A tyrosine in a loop near the C terminus of orotate phosphoribosyltransferase from Bacillota lies where CDR2 and CDR3 of the starting nanobody meet the target. Structures and outcomes alike are computed, so every gain, loss or preservation of binding is a prediction rather than a measurement.

Target sequence: MFNQSFTVSYPKNPAINLKVVPGHFTTNHFHTNSYLDLDNLKSSATIARSVAVELAAPYLTDTPADTIVCMEGTEVVGAYLAQELMKKGIAYINQVKDIYVVTPASNVHRKLIFHSNTQELIVNRNIILLVSSISSGITLYGALDCLSYYGGRIVGISALFNAFPERHKHKIHSLFTNVNIPDYQIFSPSECPMCKAGYKLDAIIVHDGYIKIQ

Starting nanobody: QVKLEESGGGSVQTGGSLRLTCAASGRSVNDFNVGWFRQAPGKEREFVSGINVILQMRGYADSVKGRFTISRDNAKNTVDLQMNSLKPEDTAIYYCAAMDPLTRKFEVENILYWGQGTQVTVSS

Structure prediction before any mutation:
């Protein structure tokens, strides 16, 4: 049972769901008791469109947006999100403009950058940041620092999953949270109870899956 | 030696609720992965719910997910199963079970200690 994955469904639309894989996992920054498989939400055109409808809702009437910056393989969702934000409606604020979808590059030190052709889509633009999952916040703050460096204005942050503790600094709109996965936990490597108990690491988490260790 | 004693079984109507308690003696419930199995008439024991103390995760069989909640009380040395929205299909003898905390799967073969069981009957 505990080595078996299980599914968590989005209440408003159960076709939107994620798979939870229990185990001992690591990222570059923390250990966790769960791998969250969000791949279907990012790669299925039908499901990604439904995801975008849910993520667009908080922005439709009051959030002018010029650019969606996509992280962690969210480009398909981002394209549908841009289309949903541009839809026609009496109170819809983005209906008469184009919205660009961009992904930052990485340099050799894995620092986020924008090349010259995309920098003009960031500078003095209203930006919605779209990420796959937020746990420790390290990737989130790295992206926010990058956008600030290039002169972008953050008008929204959206995630498929958000386990970042309650924050007053930034409102994060997400499909899934710790309410949906109450047992999801992260640990610093030095304080990981799974390491202390002798559980070997099962895998390294990457943005499009995991790499088994063994 | 570890002893597991179940309580809280009984009869309820469909849609009712029951709370089962597994009281451990001899050792702490934190020394084990503790859970619940059930056995309906003519069927084999099946996993219902369990707590992995090292992963700090709870697991549920698909048939009970969203209706049952497992919890642990370290001060009382107990593991409880709150059963809501009960159905006739939940009628069974419910067994408390404990296994090694390094063992991840709740399977009959991995169980070190069993309780005596408590009957749950759900009528229409």
């Amino acid at each position: 049972m505990f080595n078996q994955s299980f599914t968590v469904s989005y209440p408003k639309n159960p076709a939107i769901n994620l798979k939870v894989v229990p185990g001992h996992f690591t990222t570059n920054h923390f250990h966790t008791n769960s791998y969250l498989d969000l791949d279907n939400l990012k790669s299925s055109a039908t499901i990604a469109r439904s995801v975008a409808v849910e993520l667009a809702a908080p922005y439709l009437t009051d959030t002018p947006a010029d650019t969606i910056v996509c992280m962690e393989g969210t480009e398909v969702v981002g394209a549908y999100l841009a289309q949903e934000l541009m839809k026609k409606g009496i109170a819809y604020i983005n209906q008469v403009k184009d919205i660009y979808v961009v992904t930052p590059a990485s340099n050799v030190h894995r620092k986020l950058i924008f090349h010259s052709n995309t920098q003009e889509l960031i500078v003095n633009r209203n930006i919605i940041l779209l990420v796959s999952s937020i746990s420790s916040g390290i990737t989130l703050y790295g992206a926010l620092d990058c956008l600030s460096y290039y002169g972008g204005r953050i008008v929204g942050i959206s995630a498929l999953f958000n386990a970042f503790p309650e924050r007053h600094k930034h409102k994060i709109h997400s499909l899934f949270t710790n309410v949906n996965i109450p047992d999801y936990q992260i640990f610093s490597p030095s304080e990981c109870p799974m390491c202390k108990a002798g559980y070997k690491l099962d895998a390294i988490i990457v943005h499009d899956g995991y790499i088994k260790i063994q | 030696q570890v002893k597991l004693e179940e309580s809280g079984g009984g009869s309820v109507q469909t849609g009712g609720s029951l709370r089962l308690t597994c009281a451990a003696s001899g050792r702490s419930v934190n020394d084990f992965n503790v859970g619940w199995f059930r056995q309906a008439p003519g069927k084999e024991r099946e996993f219902v719910s369990g707590i992995n103390v090292i992963l700090q995760m709870r697991g549920y069989a698909d048939s009970v997910k969203g209706r049952f909640t497992i919890s642990r009380d370290n001060a009382k040395n107990t593991v409880d199963l709150q059963m809501n929205s009960l159905k006739p299909e939940d009628t069974a003898i419910y067994y408390c079970a404990a296994m090694d905390p390094l063992t991840r799967k709740f399977e009959v073969e991995n169980i070190l200690y069993w309780g005596q069981g408590t009957q749950v009957t759900v009528s229409s």

Numbering is sequential along each chain, not by an antibody scheme. The tyrosine is the target's Y199. Each variant is compared with the parent sequence, the best design up to that point.

Mutating I to D at position 54, in CDR2, is predicted to weaken binding greatly. The isoleucine rests against the target's M194, A197 and Y199, whereas the variant cannot be placed reliably. A short carboxylate is probably costly to desolvate against this nonpolar patch. I54 is retained.

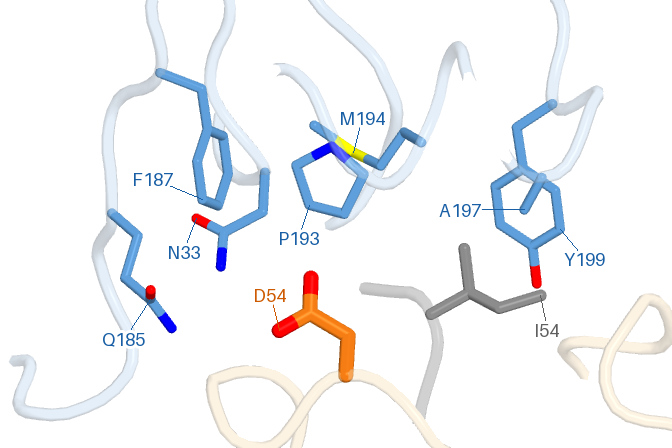
I to D at position 54, overlaid on the parent's pose near target M194, A197 and Y199, with the old side chain gray, the new one orange and target residues blue. Each close-up shows one of several predicted models, with close polar atoms joined by dashes; a bond that most other predictions lack is treated as absent in the text.

The mutation N to W at position 52, also in CDR2, is predicted to boost binding greatly. The asparagine touches target F2 and hydrogen-bonds to Y199; the tryptophan instead lies against Q4 and P22. The pose shifts, bringing the binder's F47, L55 and M57 against target Q4, P22 and S34, respectively. The broad indole and the closer fit around it plausibly outweigh the lost hydrogen bond. This variant becomes the parent sequence.

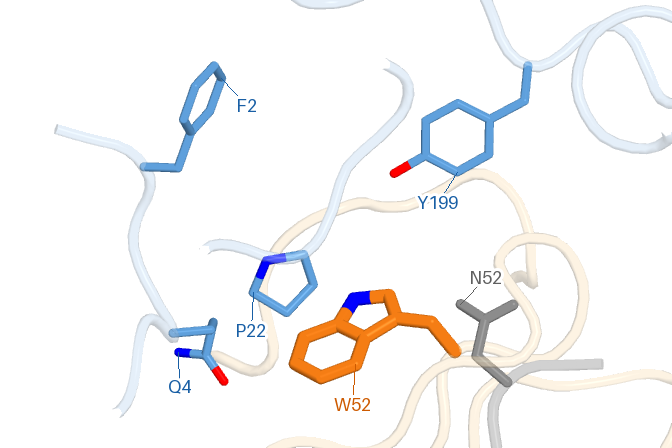
N to W at position 52, with target F2, Q4, P22 and Y199.

With Q to M at position 56, the design comes out ahead in the prediction. This CDR2 residue trades a hydrogen bond to target Q185 for contact with F187, whose ring likely suits a flexible, nonpolar side chain. The binder's L55 also reaches target H24, its R104 hydrogen-bonds to Y199, and its K105 meets Q4. M56 is carried forward.

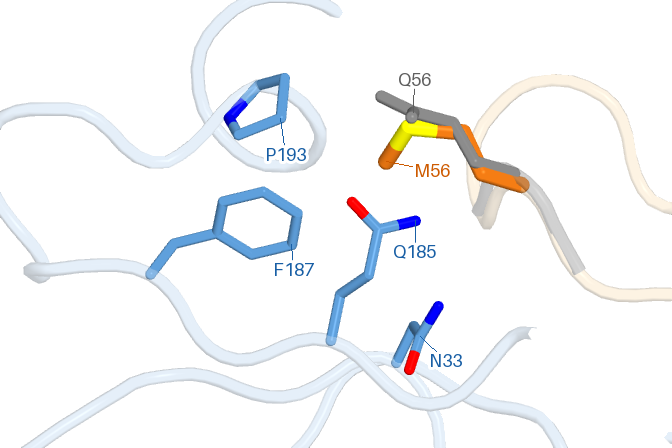
Q to M at position 56, with target Q185, F187 and P193.

In CDR3, P to F at position 101 is predicted to be severely damaging. The proline only grazes target Y199 in the parent sequence, and no dependable complex emerges with phenylalanine. So marginal a contact does not explain the result, and the mutation is dropped.

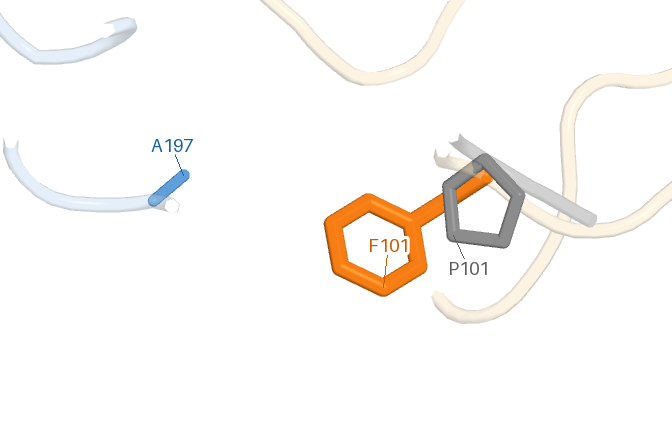
P to F at position 101, overlaid on the parent's pose near target A197.

The smaller substitution P to I at position 101 also ranks far worse and yields no credible binding mode. Since both aromatic and branched replacements fail, proline's constrained backbone may be what shapes CDR3 for this site. P101 stays.

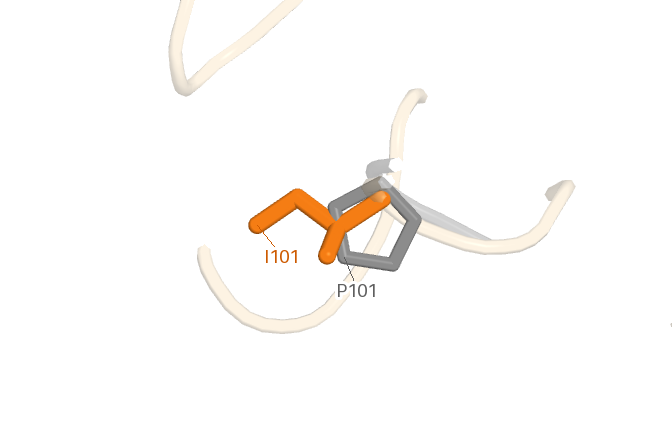
P to I at position 101, overlaid on the parent's pose, with no target residue close enough to draw.

Changing G to Y at position 59, in CDR2, is predicted to diminish binding sharply. The glycine just brushes target F6, and the variant's placement is uncertain. There may be little room for a side chain here, or the backbone may need glycine's flexibility. G59 is kept.

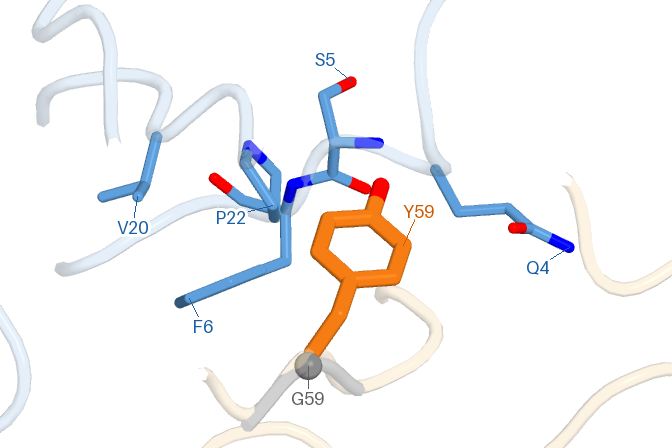
G to Y at position 59, overlaid on the parent's pose near target Q4, F6 and P22.

The variant with L to D at position 55 falls far behind in the prediction. This CDR2 leucine sits among target P22, G23, H24, M194 and Y199, with a backbone hydrogen bond to N33. With aspartate, the nanobody adopts a different pose, in which the new residue meets target Y141 and F164 and forms a salt bridge with R167. The original, largely nonpolar pocket apparently cannot accommodate the charge, and the parent sequence stands.

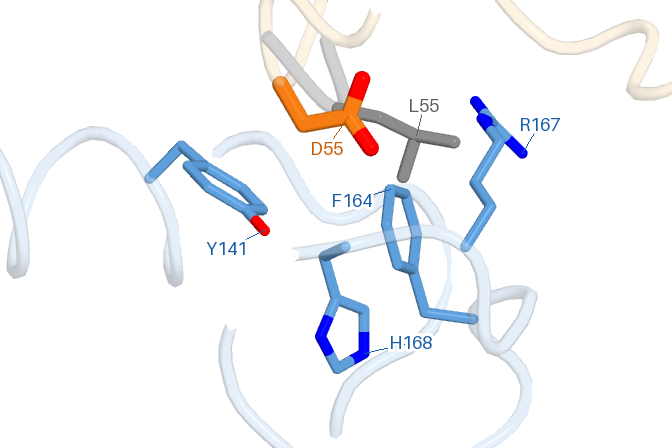
L to D at position 55, with the old binder overlaid on the new pose near target Y141, F164 and R167.

In CDR3, R to H at position 104 is predicted to be tolerated, ranking about level with the parent sequence. The arginine contacts target N3, hydrogen-bonds to Y199 and the K200 backbone, and forms a salt bridge with D202. Histidine touches F2 and N3 and hydrogen-bonds to Y199 and D202, which may make up for the salt bridge. Elsewhere, binder K105 gains target F2, while binder D62 loses its hydrogen bond to the backbone of target T7. R104 remains.

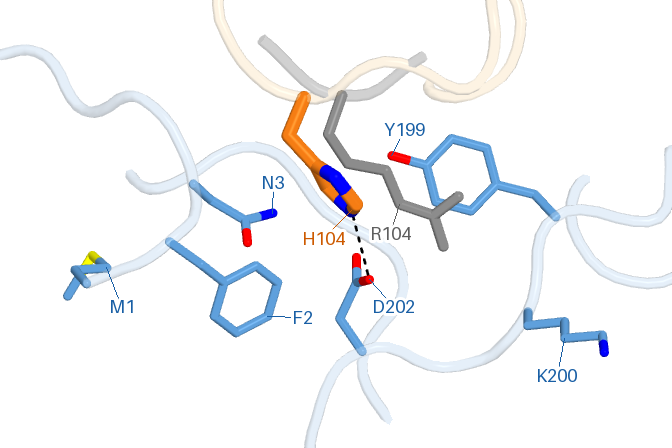
R to H at position 104, with target F2, N3, Y199, K200 and D202.

Mutating F to L at position 106, further along CDR3, is predicted to weaken binding. Both residues make the same backbone hydrogen bond to target Q4, but the binder's R104 and K105 lose their contacts with target N3 and Q4, respectively. The ring may therefore act indirectly, by positioning the loop. F106 is retained.

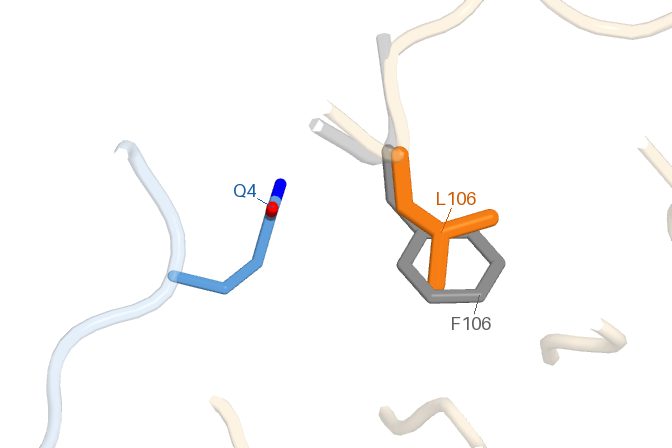
F to L at position 106, with target Q4.

Two CDR2 mutations together, I to K at position 54 and M to F at position 57, are predicted to strengthen binding. Of the isoleucine's target partners, lysine keeps only A197; unlike aspartate, it may be long enough to hold its charge in solvent. Phenylalanine keeps methionine's contacts with target F6, P22 and D183, gives up N33 and S34, and adds V20.

Binder F47 moves from target Q4 to F6, which binder W52 also reaches, while the binder's L55 loses target H24 and its D62 loses the bond to T7. An aromatic cluster around F6 could explain the gain, but neither mutation can be credited alone. Both enter the parent sequence.

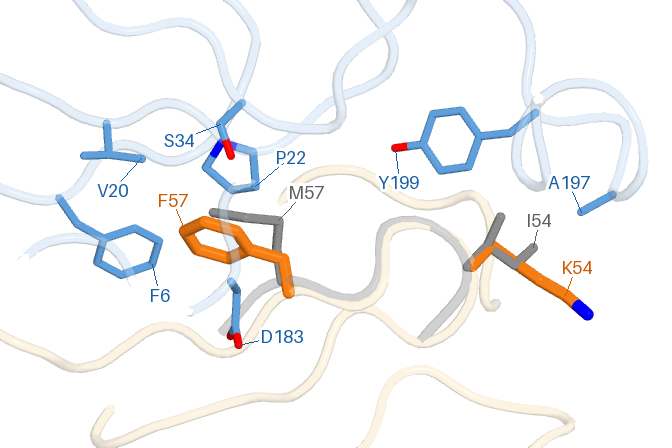
I to K at position 54 and M to F at position 57, with target F6, V20, P22, A197 and Y199.

Combining F to L at position 57 with R to L at position 104 ranks worse. L57 keeps target P22 and D183 but misses F6 and V20. L104 touches only target G23, forfeiting arginine's hydrogen bonds and salt bridge. The binder's F47, K54 and L55 also lose target F6, A197 and M194, respectively, and new hydrogen bonds to target T7 evidently do not compensate. Either mutation could be responsible, and neither is kept.

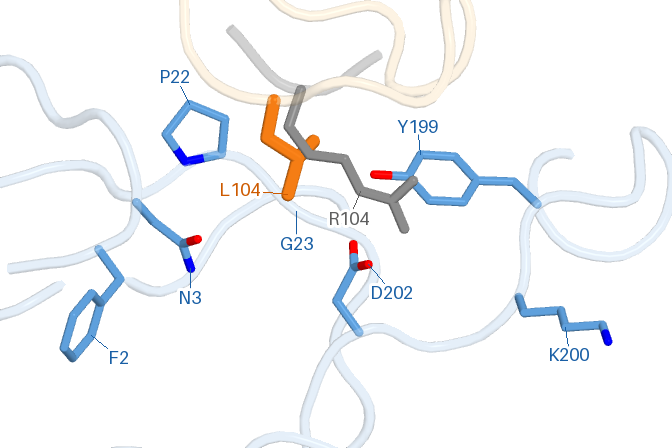
R to L at position 104, with target G23, Y199, K200 and D202.

On its own, F to Y at position 57 is predicted to be strongly damaging. Tyrosine preserves phenylalanine's contacts, adds target N33 and hydrogen-bonds to S34. However, binder F47 and W52 both lose target F6, and W52 also loses P22. Accommodating the hydroxyl may disturb the aromatic cluster at a cost the new bond cannot repay. F57 stays.

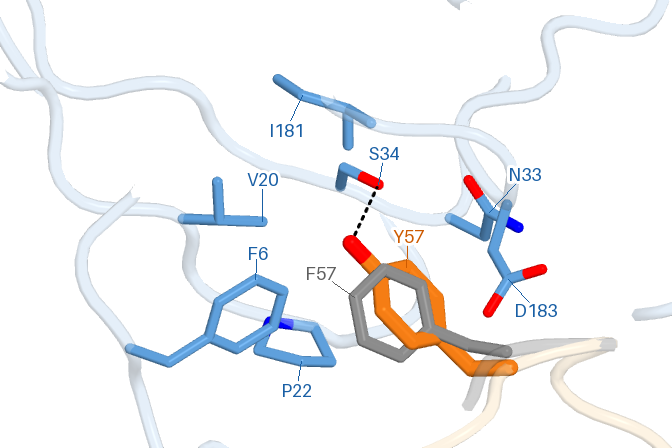
F to Y at position 57, with target F6, V20, P22, N33 and S34.

The mutation R to K at position 104 leaves predicted binding essentially unchanged. Lysine keeps the contact with target N3 and the salt bridge with D202, but not the bonds to Y199 and K200, and binder W52 loses target P22. As with histidine, a polar link to D202 seems sufficient. The parent sequence keeps arginine.

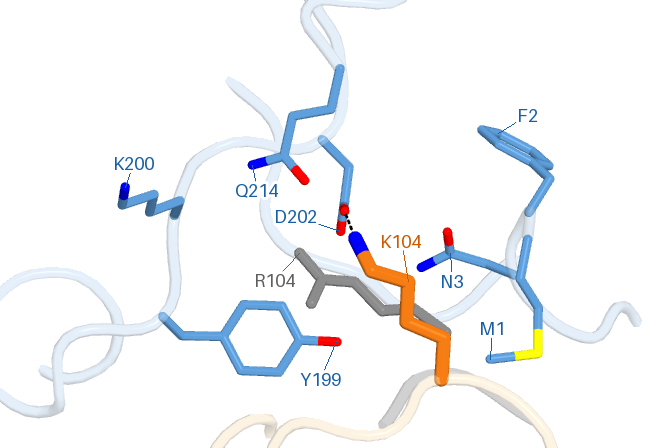
R to K at position 104, with target N3, Y199, K200 and D202.

With F to K at position 57, the design ranks far worse, and no trustworthy complex is obtained. Although target D183 is nearby, lysine would put a charge among F6, V20 and P22 and remove the ring that fits them, which probably accounts for the result. The mutation is discarded.

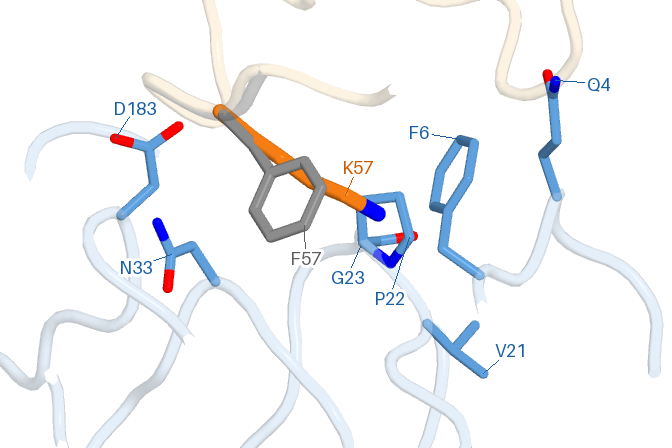
F to K at position 57, overlaid on the parent's pose near target F6, P22 and D183.

Pairing G to S at position 59 with L to F at position 102, in CDR3, comes out behind in the prediction. Serine contacts target F6 more fully than glycine does, and phenylalanine adds target A197 to leucine's contact with Y199. Binder F57 gains target N33 and S34, but binder F47 and W52 lose F6. Serine may crowd the cluster, consistent with the tyrosine result at position 59, although the two mutations cannot be separated. Neither is adopted.

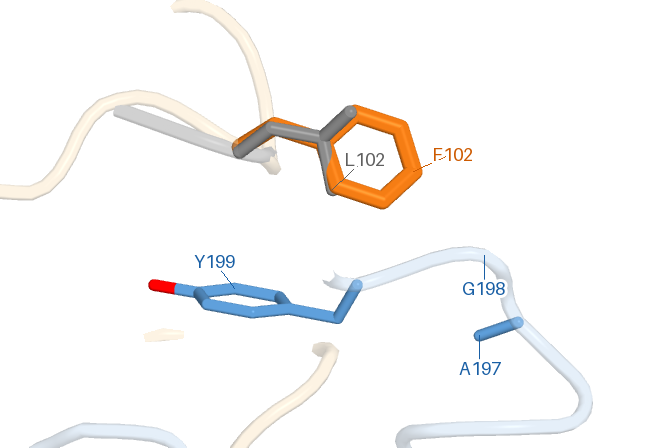
L to F at position 102, with target A197, G198 and Y199.

The best design overall carries N to W at position 52, I to K at position 54, Q to M at position 56 and M to F at position 57. It ranks far better than the starting nanobody, and its interface is predicted with confidence.

Final sequence: QVKLEESGGGSVQTGGSLRLTCAASGRSVNDFNVGWFRQAPGKEREFVSGIWVKLMFRGYADSVKGRFTISRDNAKNTVDLQMNSLKPEDTAIYYCAAMDPLTRKFEVENILYWGQGTQVTVSS

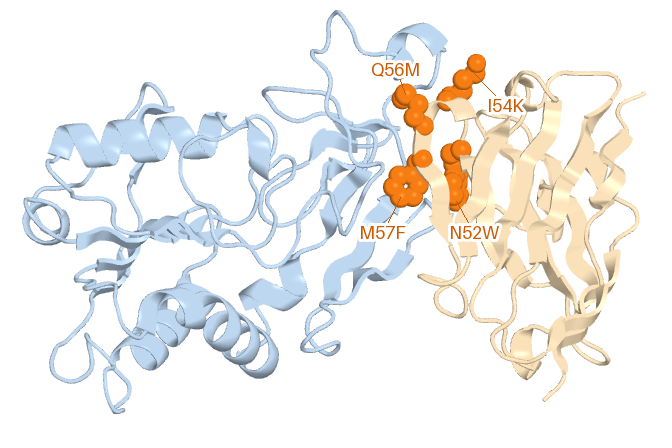
The whole final complex, with the target pale blue, the binder pale orange and the side chains that differ from the start as orange spheres.

The predictions favor a largely nonpolar CDR2 face. Binder W52 and F57, joined by framework F47, supply rings around target F6 and P22, L55 fills the pocket between target P22, M194 and Y199, and M56 covers F187 and P193. At the polar margins, binder R58 pairs with target D183, and arginine, lysine or histidine at position 104 engages D202. The predictions also favor keeping binder G59, P101 and F106, which may matter more for shape than for direct contact. They disfavor aspartate at binder positions 54 and 55, tyrosine or lysine at 57, and extra contacts gained at the expense of the aromatic cluster on target F6.